The starting design is a nanobody that lies across the strands of the Ig-like V-type domain of rabbit CD86, using all three CDRs and some framework. No assay has been run, so every structure and every effect on binding here is a model's prediction.

Target: NKTADLPCQFTNSQSRSLSELVVFWQDQERLVLYELFLGREKPDNVDPKYIGRTSFDQESWNLQLHNVQIKDKGVYQCFVHHRGAKGLVPIYQMN

Starting nanobody: EVQLVESGGGVVQPGGSLRLSCVASRIPYKLYMMAWYRQTPGNQRDWLATIFLKGSTDYADSVKGRFTVSRDNAKNTVYLQMNSLRPEDTALYYCRDDPNGYWGQGTLVTVSS

Backbone model:
């Protein structure tokens, strides 16, 4: 039962609350693992293969992917959109 | 590879309106987040508006109240309705698949008296 960390290296320099942000992770096939839309989790956009497999820590901006298998190897990206402005788009790779 | 094609640009008088279209093709995934930008010569592209897959929208202060973004997911098309146009709105307008970095070729809007 392995767990992978997919941190979002987003610096919230404006100290905006999560209610002003859209945050989501995508795998290399552009499937969504997790979405937080203006402070609310939105599971309806999450791909079925990831439902029930993620945990998000709002303090560390870390997404955990649970029950990791070899088939989960790949590149993952975190995207942040600030309400009223364009956000940064960091890139992460999970081996 | 995703291909984005903008259309609907043209010449319009101040106070007029235009509707731009962005048609996406060759799409192996859902277009989660689409955005409109504009660019004047010698400047960087400025973000104007974003629309999400479920229809939620966000706007830059400079266009809020005058521009409206919408989408038709069945046609893979995003629209930008531009009202109360000003000479300052003259620019090359682009759509973008924001998470994935794909740009269209742009459509020129000229607002002149």
């Amino acid at each position: 039962n392995k767990t992978a960390d997919l941190p979002c290296q987003f610096t919230n320099s404006q100290s905006r609350s999560l209610s002003e942000l859209v945050v989501f992770w995508q795998d290399q096939e552009r499937l969504v693992l997790y979405e937080l839309f203006l402070g609310r989790e939105k599971p309806d956009n999450v791909d079925p293969k990831y439902i029930g497999r993620t945990s998000f820590d709002q303090e560390s901006w870390n997404l955990q992917l649970h029950n990791v298998q070899i088939k989960d190897k790949g590149v993952y990206q975190c995207f942040v959109h600030h309400r009223g402005a364009k956000g940064l788009v960091p890139i992460y790779q999970m081996n | 590879e995703v291909q984005l094609v903008e259309s609907g640009g043209g010449v319009v008088q101040p106070g007029g309106s235009l509707r731009l279209s962005c048609v996406a093709s060759r799409i192996p995934y859902k277009l989660y987040m689409m955005a409109w930008y504009r660019q004047t010569p010698g400047n960087q592209r400025d973000w104007l508006a974003t629309i999400f897959l479920k229809g939620s929208t966000d706007y830059a202060d400079s266009v809020k109240g005058r521009f409206t973004v919408s989408r038709d997911n069945a046609k893979n098309t995003v629209y930008l309705q531009m009202n109360s146009l000003r000479p300052e709105d003259t620019a090359l307008y682009y759509c973008r698949d924001d998470p994935n970095g794909y740009w269209g070729q742009g459509t020129l809007v000229t607002v002149s008296s």

Numbering runs sequentially along each chain, without an antibody scheme. The binder's Tyr32, Met33, Phe52 and Pro99 cover a largely hydrophobic target patch of Val22, Phe24, Phe37, Phe79 and His81. Around it, the binder's Trp47 and Asp58 meet the target loop carrying Arg83, while its Tyr29 and Asn100 reach the target's Arg30.

The first step puts valine in place of Tyr32 (CDR1), arginine in place of Ser56 (CDR2) and tyrosine in place of Pro99 (CDR3). On the target, Tyr32 touches Phe24 and hydrogen-bonds to Glu35, Ser56 touches Phe37, and Pro99 rests on Phe24 and Phe79. The model says the interface is greatly weakened. It finds no reliable placement, so the substitutions cannot be judged separately.

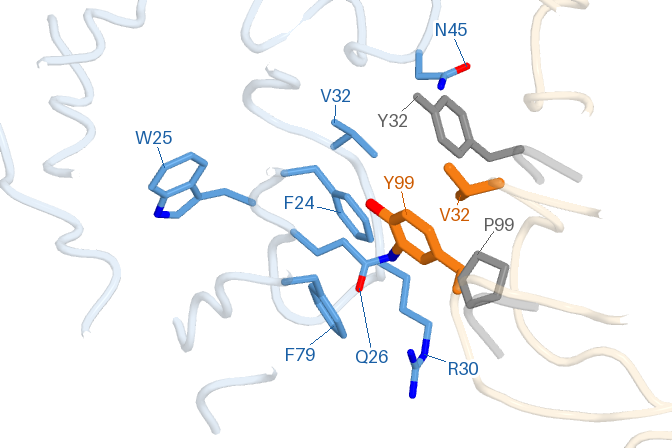
Tyrosine in place of Pro99 and valine in place of Tyr32 near the target's Phe24 and Phe79, with old side chains gray, new ones orange and target residues blue. These views use one predicted model apiece and draw its polar contacts as dashes; the description keeps to bonds found in a majority of the models.

Next come asparagine in place of Tyr32, leucine in place of Met33 and arginine in place of Ser56. Met33, in CDR1, lies against the target's Phe24 and His81. Once these are made, the predicted interaction is undermined. The pose is uncertain, though disturbing both CDR1 neighbors over Phe24 may contribute.

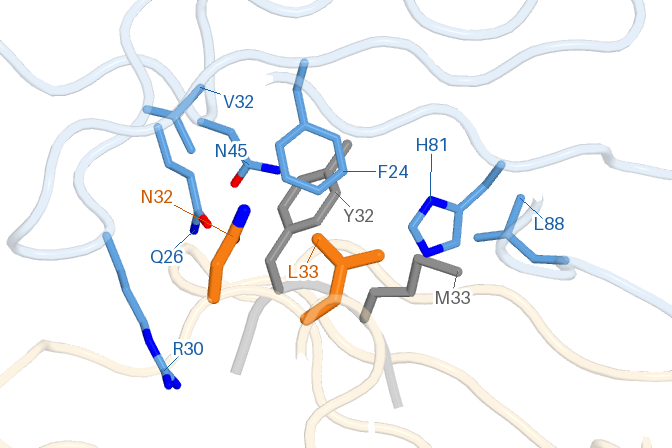
Asparagine in place of Tyr32 and leucine in place of Met33, with the target's Phe24 and His81.

The third step tries glutamine in place of Tyr32, asparagine in place of Asp58 and alanine in place of Pro99. Asp58, in CDR2, touches the target's Arg83 and hydrogen-bonds to its His81 and Gly84 backbone. Predicted binding would probably be severely compromised. With no dependable pose, the cost cannot be divided among the three.

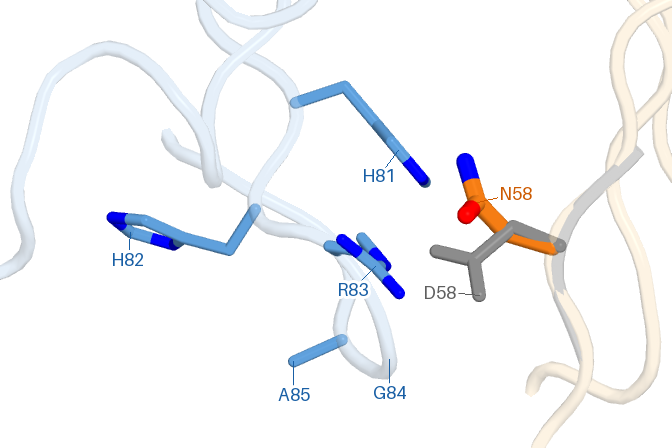
Asparagine in place of Asp58, laid onto the earlier pose beside the target's His81, Arg83 and Gly84.

Glycine in place of Lys54 changes a CDR2 residue that forms a salt bridge with the target's Asp44. This variant is expected to bind about as well as the starting design, which stays the best so far. Glycine makes no lasting contact, suggesting that the bridge is worth little, as is common for exposed ion pairs.

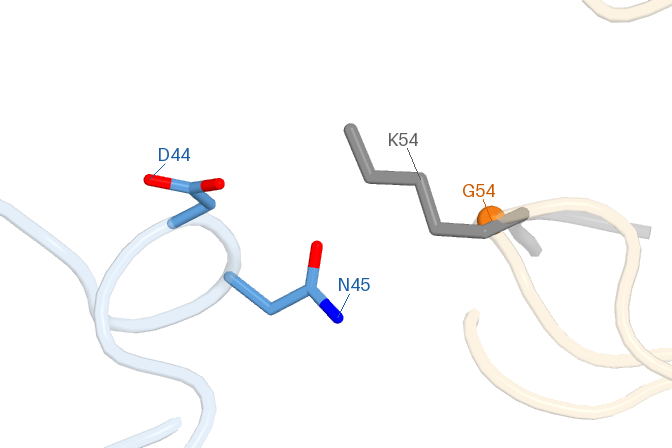
Glycine in place of Lys54, near the target's Asp44 and Asn45.

Alanine in place of Met33 shortens the side chain lying on the target's Phe24 and His81. The model says this weakens the interface. The pose is unreliable, but a methyl group probably cannot fill the space methionine occupies between those rings.

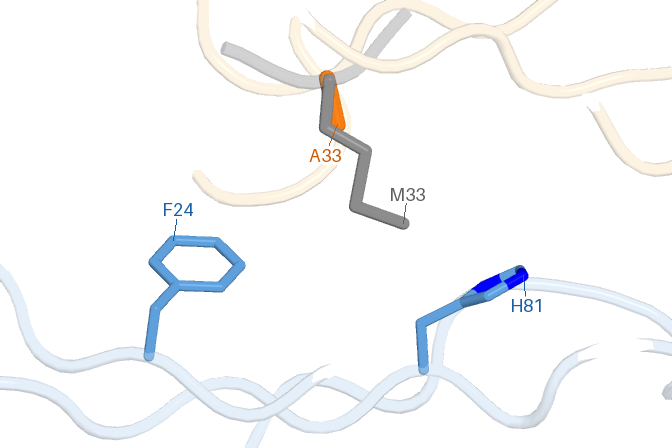
Alanine in place of Met33, with the target's Phe24 and His81.

The next step combines phenylalanine in place of Tyr32, aspartate in place of Arg96 and tryptophan in place of Asn100. In CDR3, Arg96 sits near the target's like-charged Lys86, and Asn100 hydrogen-bonds to its Arg30. The computed interaction is undermined, and no clear pose emerges. Any relief of repulsion may be outweighed by giving up the hydrogen bonds to Glu35 and Arg30.

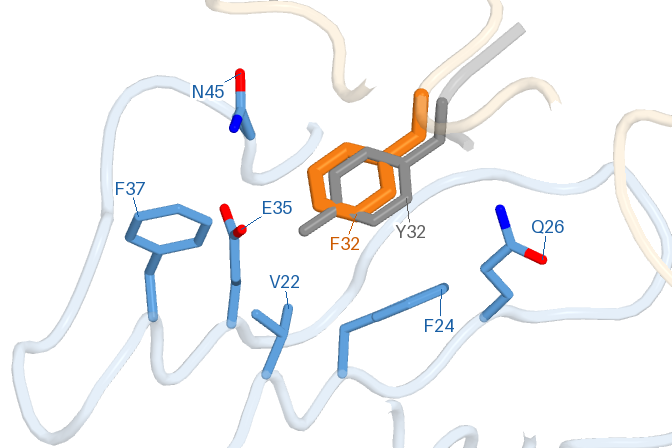
Phenylalanine in place of Tyr32, near the target's Phe24 and Glu35.

Histidine in place of Met33 again alters the contact with the target's Phe24 and His81. By this prediction, binding would be badly compromised. The model cannot place this variant reliably; taken with alanine, the result suggests the site wants a long, flexible, nonpolar chain, which a rigid polar ring imitates poorly.

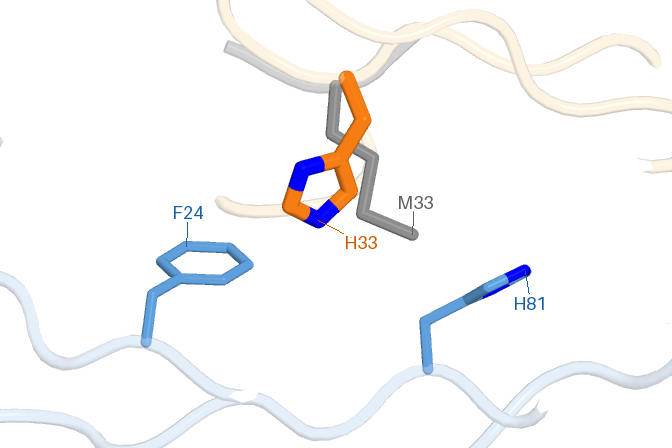
Histidine in place of Met33, laid onto the earlier pose with the target's Phe24 and His81.

Now come isoleucine in place of Tyr29, glutamate in place of Lys54 and serine in place of Asp58, whose target partners are Arg30, Asp44 and the Arg83 loop respectively. The variant is predicted to bind far less avidly. Its pose is unresolved, though an acid near Asp44 and the loss of Asp58's hydrogen bonds are both plausible costs.

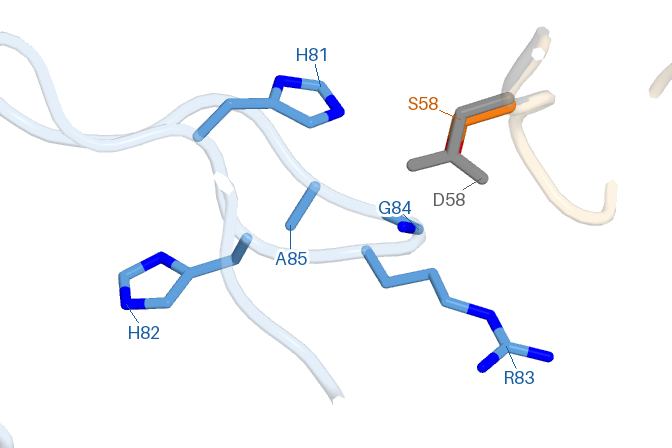
Serine in place of Asp58, laid onto the earlier pose beside the target's His81, Arg83 and Gly84.

Methionine in place of Phe52 changes the CDR2 residue resting on the target's Val22, Phe37 and His81. The model says this greatly strengthens the interface, and it is carried forward as the best design so far. Met52 keeps Val22 and Phe37 and trades His81 for Phe24, and the pose shifts. The binder's Asp58 exchanges its hydrogen bonds for a salt bridge to the target's Arg83 and contact with Leu38, while its Trp47 gains Arg83 and loses Ala85. A flexible chain probably lets the binder settle where the stiff ring did not.

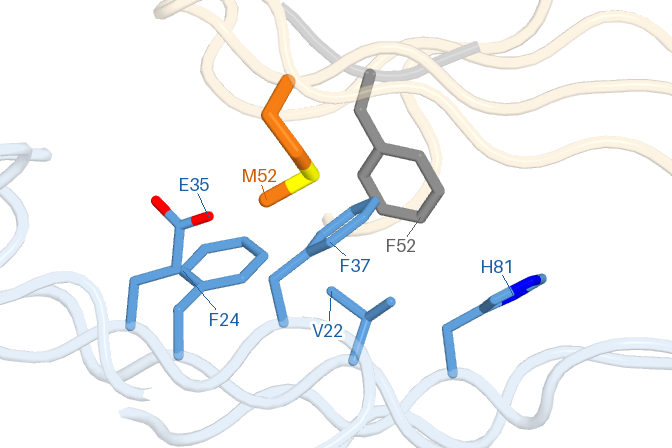
Methionine in place of Phe52, among the target's Val22, Phe24, Phe37 and His81.

On that background come arginine in place of Tyr29, phenylalanine in place of Tyr32 and asparagine in place of Asp98. On the target, Tyr29 touches Arg30, Tyr32 now covers Phe24 and Val32 while bonding to Glu35, and Asp98, in CDR3, grazes His81. The predicted interaction is undermined. Arg29 turns to the target's Glu29 and Leu31, and Asn98 still only grazes His81. Phe32 keeps the packing but cannot bond to Glu35, and the binder's Asn100 loses its bond to Arg30; either loss could matter.

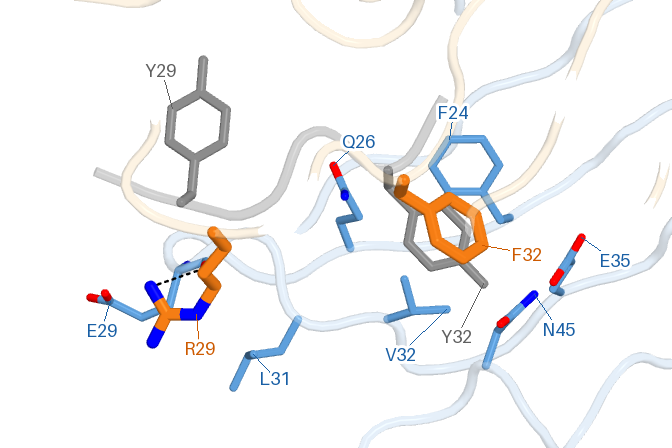
Phenylalanine in place of Tyr32 and arginine in place of Tyr29, with the target's Phe24, Glu29, Leu31 and Glu35.

The following step has phenylalanine in place of Met52, threonine in place of Lys54, which now touches the target's Asn45, and asparagine in place of Asp98. Binding is expected to be heavily compromised. No trustworthy pose results. Undoing the methionine is the natural suspect, although its companions may contribute.

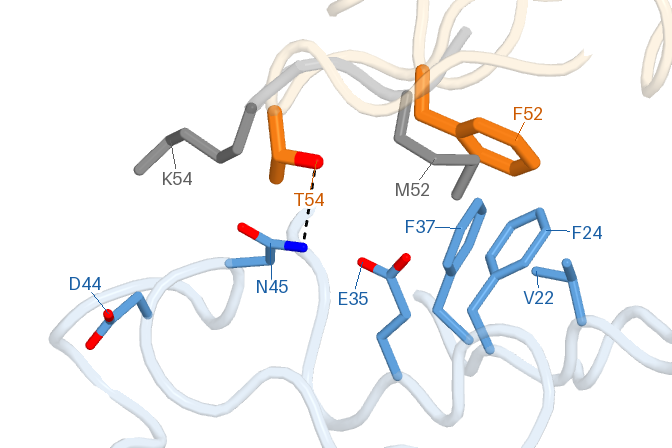
Phenylalanine in place of Met52 and threonine in place of Lys54, with the target's Phe24, Phe37 and Asn45.

Then come arginine in place of Tyr32, proline in place of Ser56 and serine in place of Asn100, positions facing the target's Phe24 and Glu35, Phe37, and Arg30 respectively. This variant is predicted to bind much less avidly than the best design so far. The pose is uncertain; a charge on the hydrophobic patch or a proline straining CDR2 could be responsible.

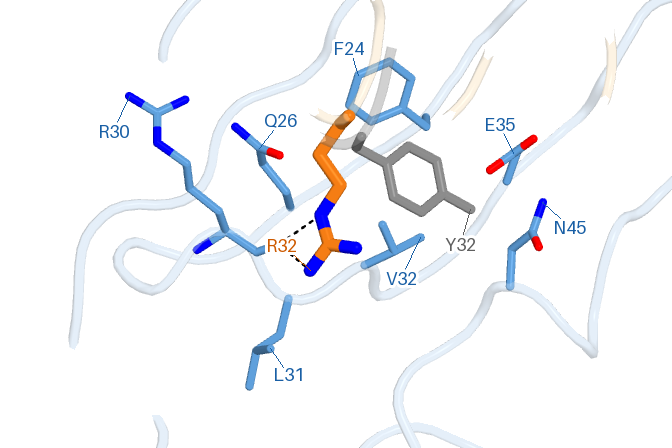
Arginine in place of Tyr32, near the target's Phe24, Val32 and Glu35.

Another step brings phenylalanine in place of Tyr29, arginine in place of Lys54 and aspartate in place of Tyr59. The old residues touch the target's Arg30, Asn45 and, faintly, Arg83. The model says the interface is much weakened. Arg54 keeps Asn45 and the Asp59 backbone bonds to Arg83, but Phe29 holds nothing steadily. The pose shifts, taking the binder's Trp47 off His81 and Arg83 and its Met52 off Val22, losses that new contacts elsewhere apparently cannot repay.

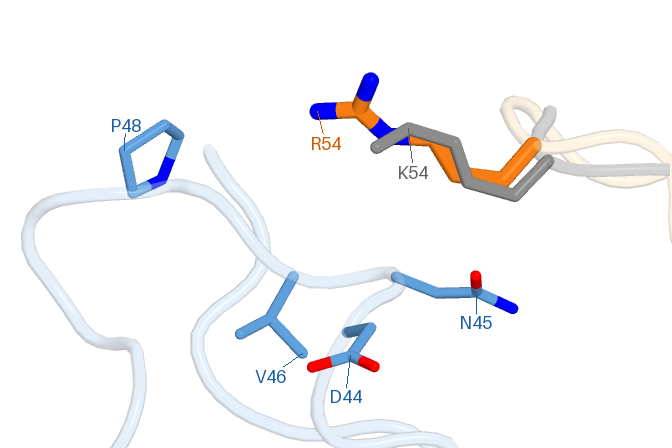
Arginine in place of Lys54, near the target's Asp44 and Asn45.

Serine in place of Tyr32 changes only the residue spanning the target's Phe24, Val32 and Glu35. Once it is made, the computed interaction is sharply undermined. Ser32 touches Phe24 and bonds to the target's Gln26, but seems too short to reach Val32 or Glu35.

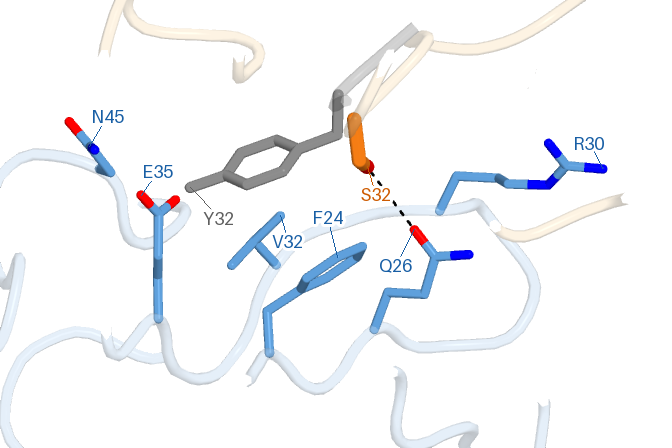
Serine in place of Tyr32, with the target's Phe24, Gln26 and Glu35.

Methionine in place of Pro99 lengthens the residue on the target's Phe24 and Phe79. As modelled, binding would probably be compromised. Met99 keeps both and adds Gln26, while the binder's Trp47 loses His81. The contacts do not clearly explain the loss; the site may simply suit a compact residue.

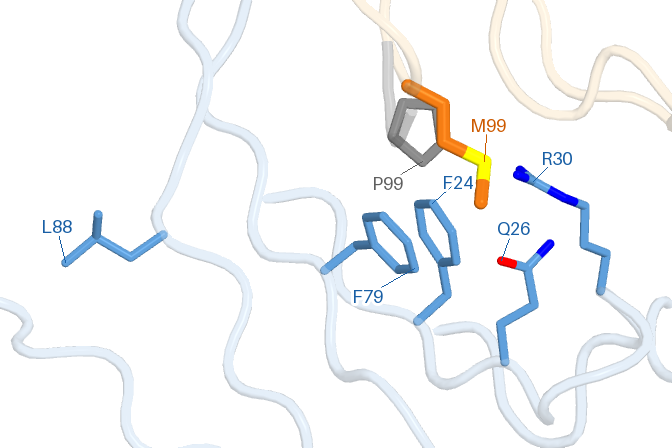
Methionine in place of Pro99, with the target's Phe24, Gln26 and Phe79.

Threonine in place of Tyr32 returns to the site over the target's Phe24, Val32 and Glu35. The variant is predicted to bind less avidly. Like serine, Thr32 touches Phe24 and bonds to Gln26, apparently a poor exchange for tyrosine's reach. The pose also shifts, bringing the binder's Arg96 against the target's like-charged Lys86.

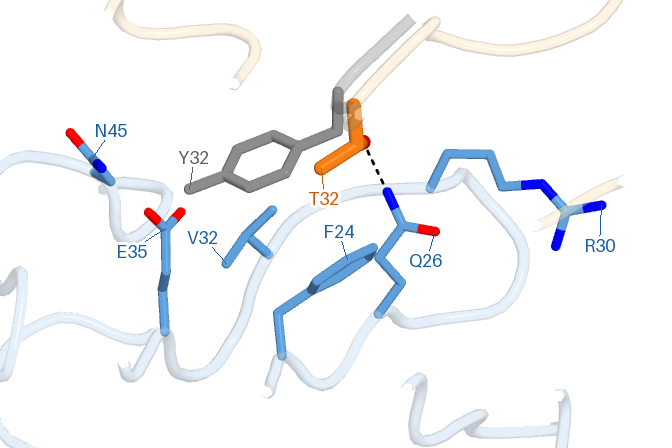
Threonine in place of Tyr32, with the target's Phe24, Gln26 and Glu35.

Isoleucine in place of Tyr32 puts an aliphatic chain at the same site. The model says this greatly weakens the interface. Ile32 retains the target's Phe24 and Val32 but loses Glu35, so hydrophobic contact alone seems insufficient. Tyrosine supplies both a broad ring and a hydroxyl at its tip.

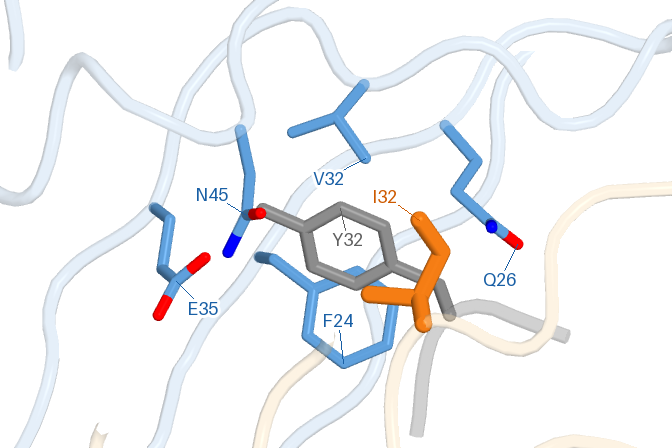
Isoleucine in place of Tyr32, with the target's Phe24, Val32 and Glu35.

The next step puts leucine in place of Thr57, arginine in place of Asp98 and alanine in place of Pro99. On the target, Thr57 brushes Phe37, Asp98 grazes His81, and Pro99 rests on Phe24 and Phe79. Once these are made, the predicted interaction is strengthened, and all three are kept. Leu57 still only brushes Phe37, and Ala99 keeps both rings. Arg98 lies along His81 and hydrogen-bonds to the target backbone at His82, Arg83 and Ala85. The binder's Ser56 gains bonds to Glu35 and Asn45, though its Trp47 loses His81. Arginine, with its reach and multiple donors, is a plausible contributor, but no variant isolates it.

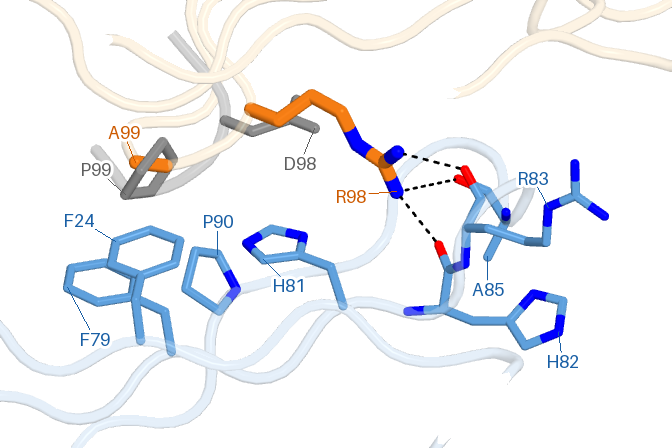
Arginine in place of Asp98 and alanine in place of Pro99, with the target's Phe24, Phe79, His81, His82, Arg83 and Ala85.

That design, carrying Met52, Leu57, Arg98 and Ala99, is the best overall. It is predicted to bind far better than the start, with a confidently modelled interface.

Final nanobody: EVQLVESGGGVVQPGGSLRLSCVASRIPYKLYMMAWYRQTPGNQRDWLATIMLKGSLDYADSVKGRFTVSRDNAKNTVYLQMNSLRPEDTALYYCRDRANGYWGQGTLVTVSS

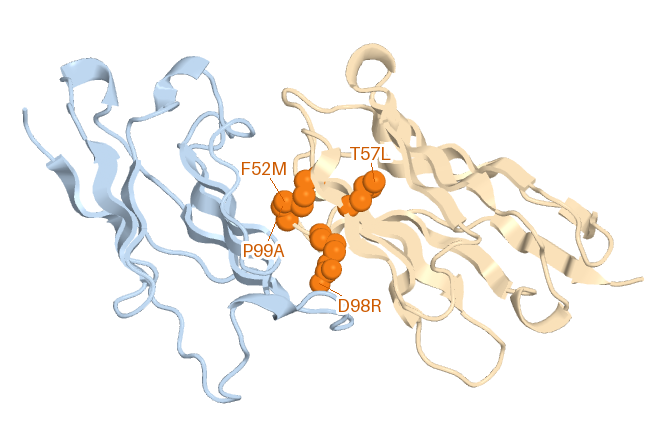
The final complex, with the target pale blue, the binder pale orange and side chains that differ from the start as orange spheres.

The predictions favor covering the target's Val22, Phe24, Phe37 and His81 with flexible nonpolar side chains, namely methionines at binder positions 33 and 52. They favor tyrosine at 32, to lie on the target's Phe24 and Val32 while bonding to Glu35, and a compact residue at 99 against Phe24 and Phe79. Around this core, the best design uses the binder's Asp58 to pair with the target's Arg83, Arg98 to bond to the neighboring backbone, Ser56 to bond to Glu35 and Asn45, and Tyr29 and Asn100 to hold Arg30, although none of these was varied alone. The side chain at binder position 54 looks dispensable, at least in the starting pose. The predictions argue against short or aliphatic residues at 32, alanine or histidine at 33, phenylalanine at 52 and a long chain like methionine at 99.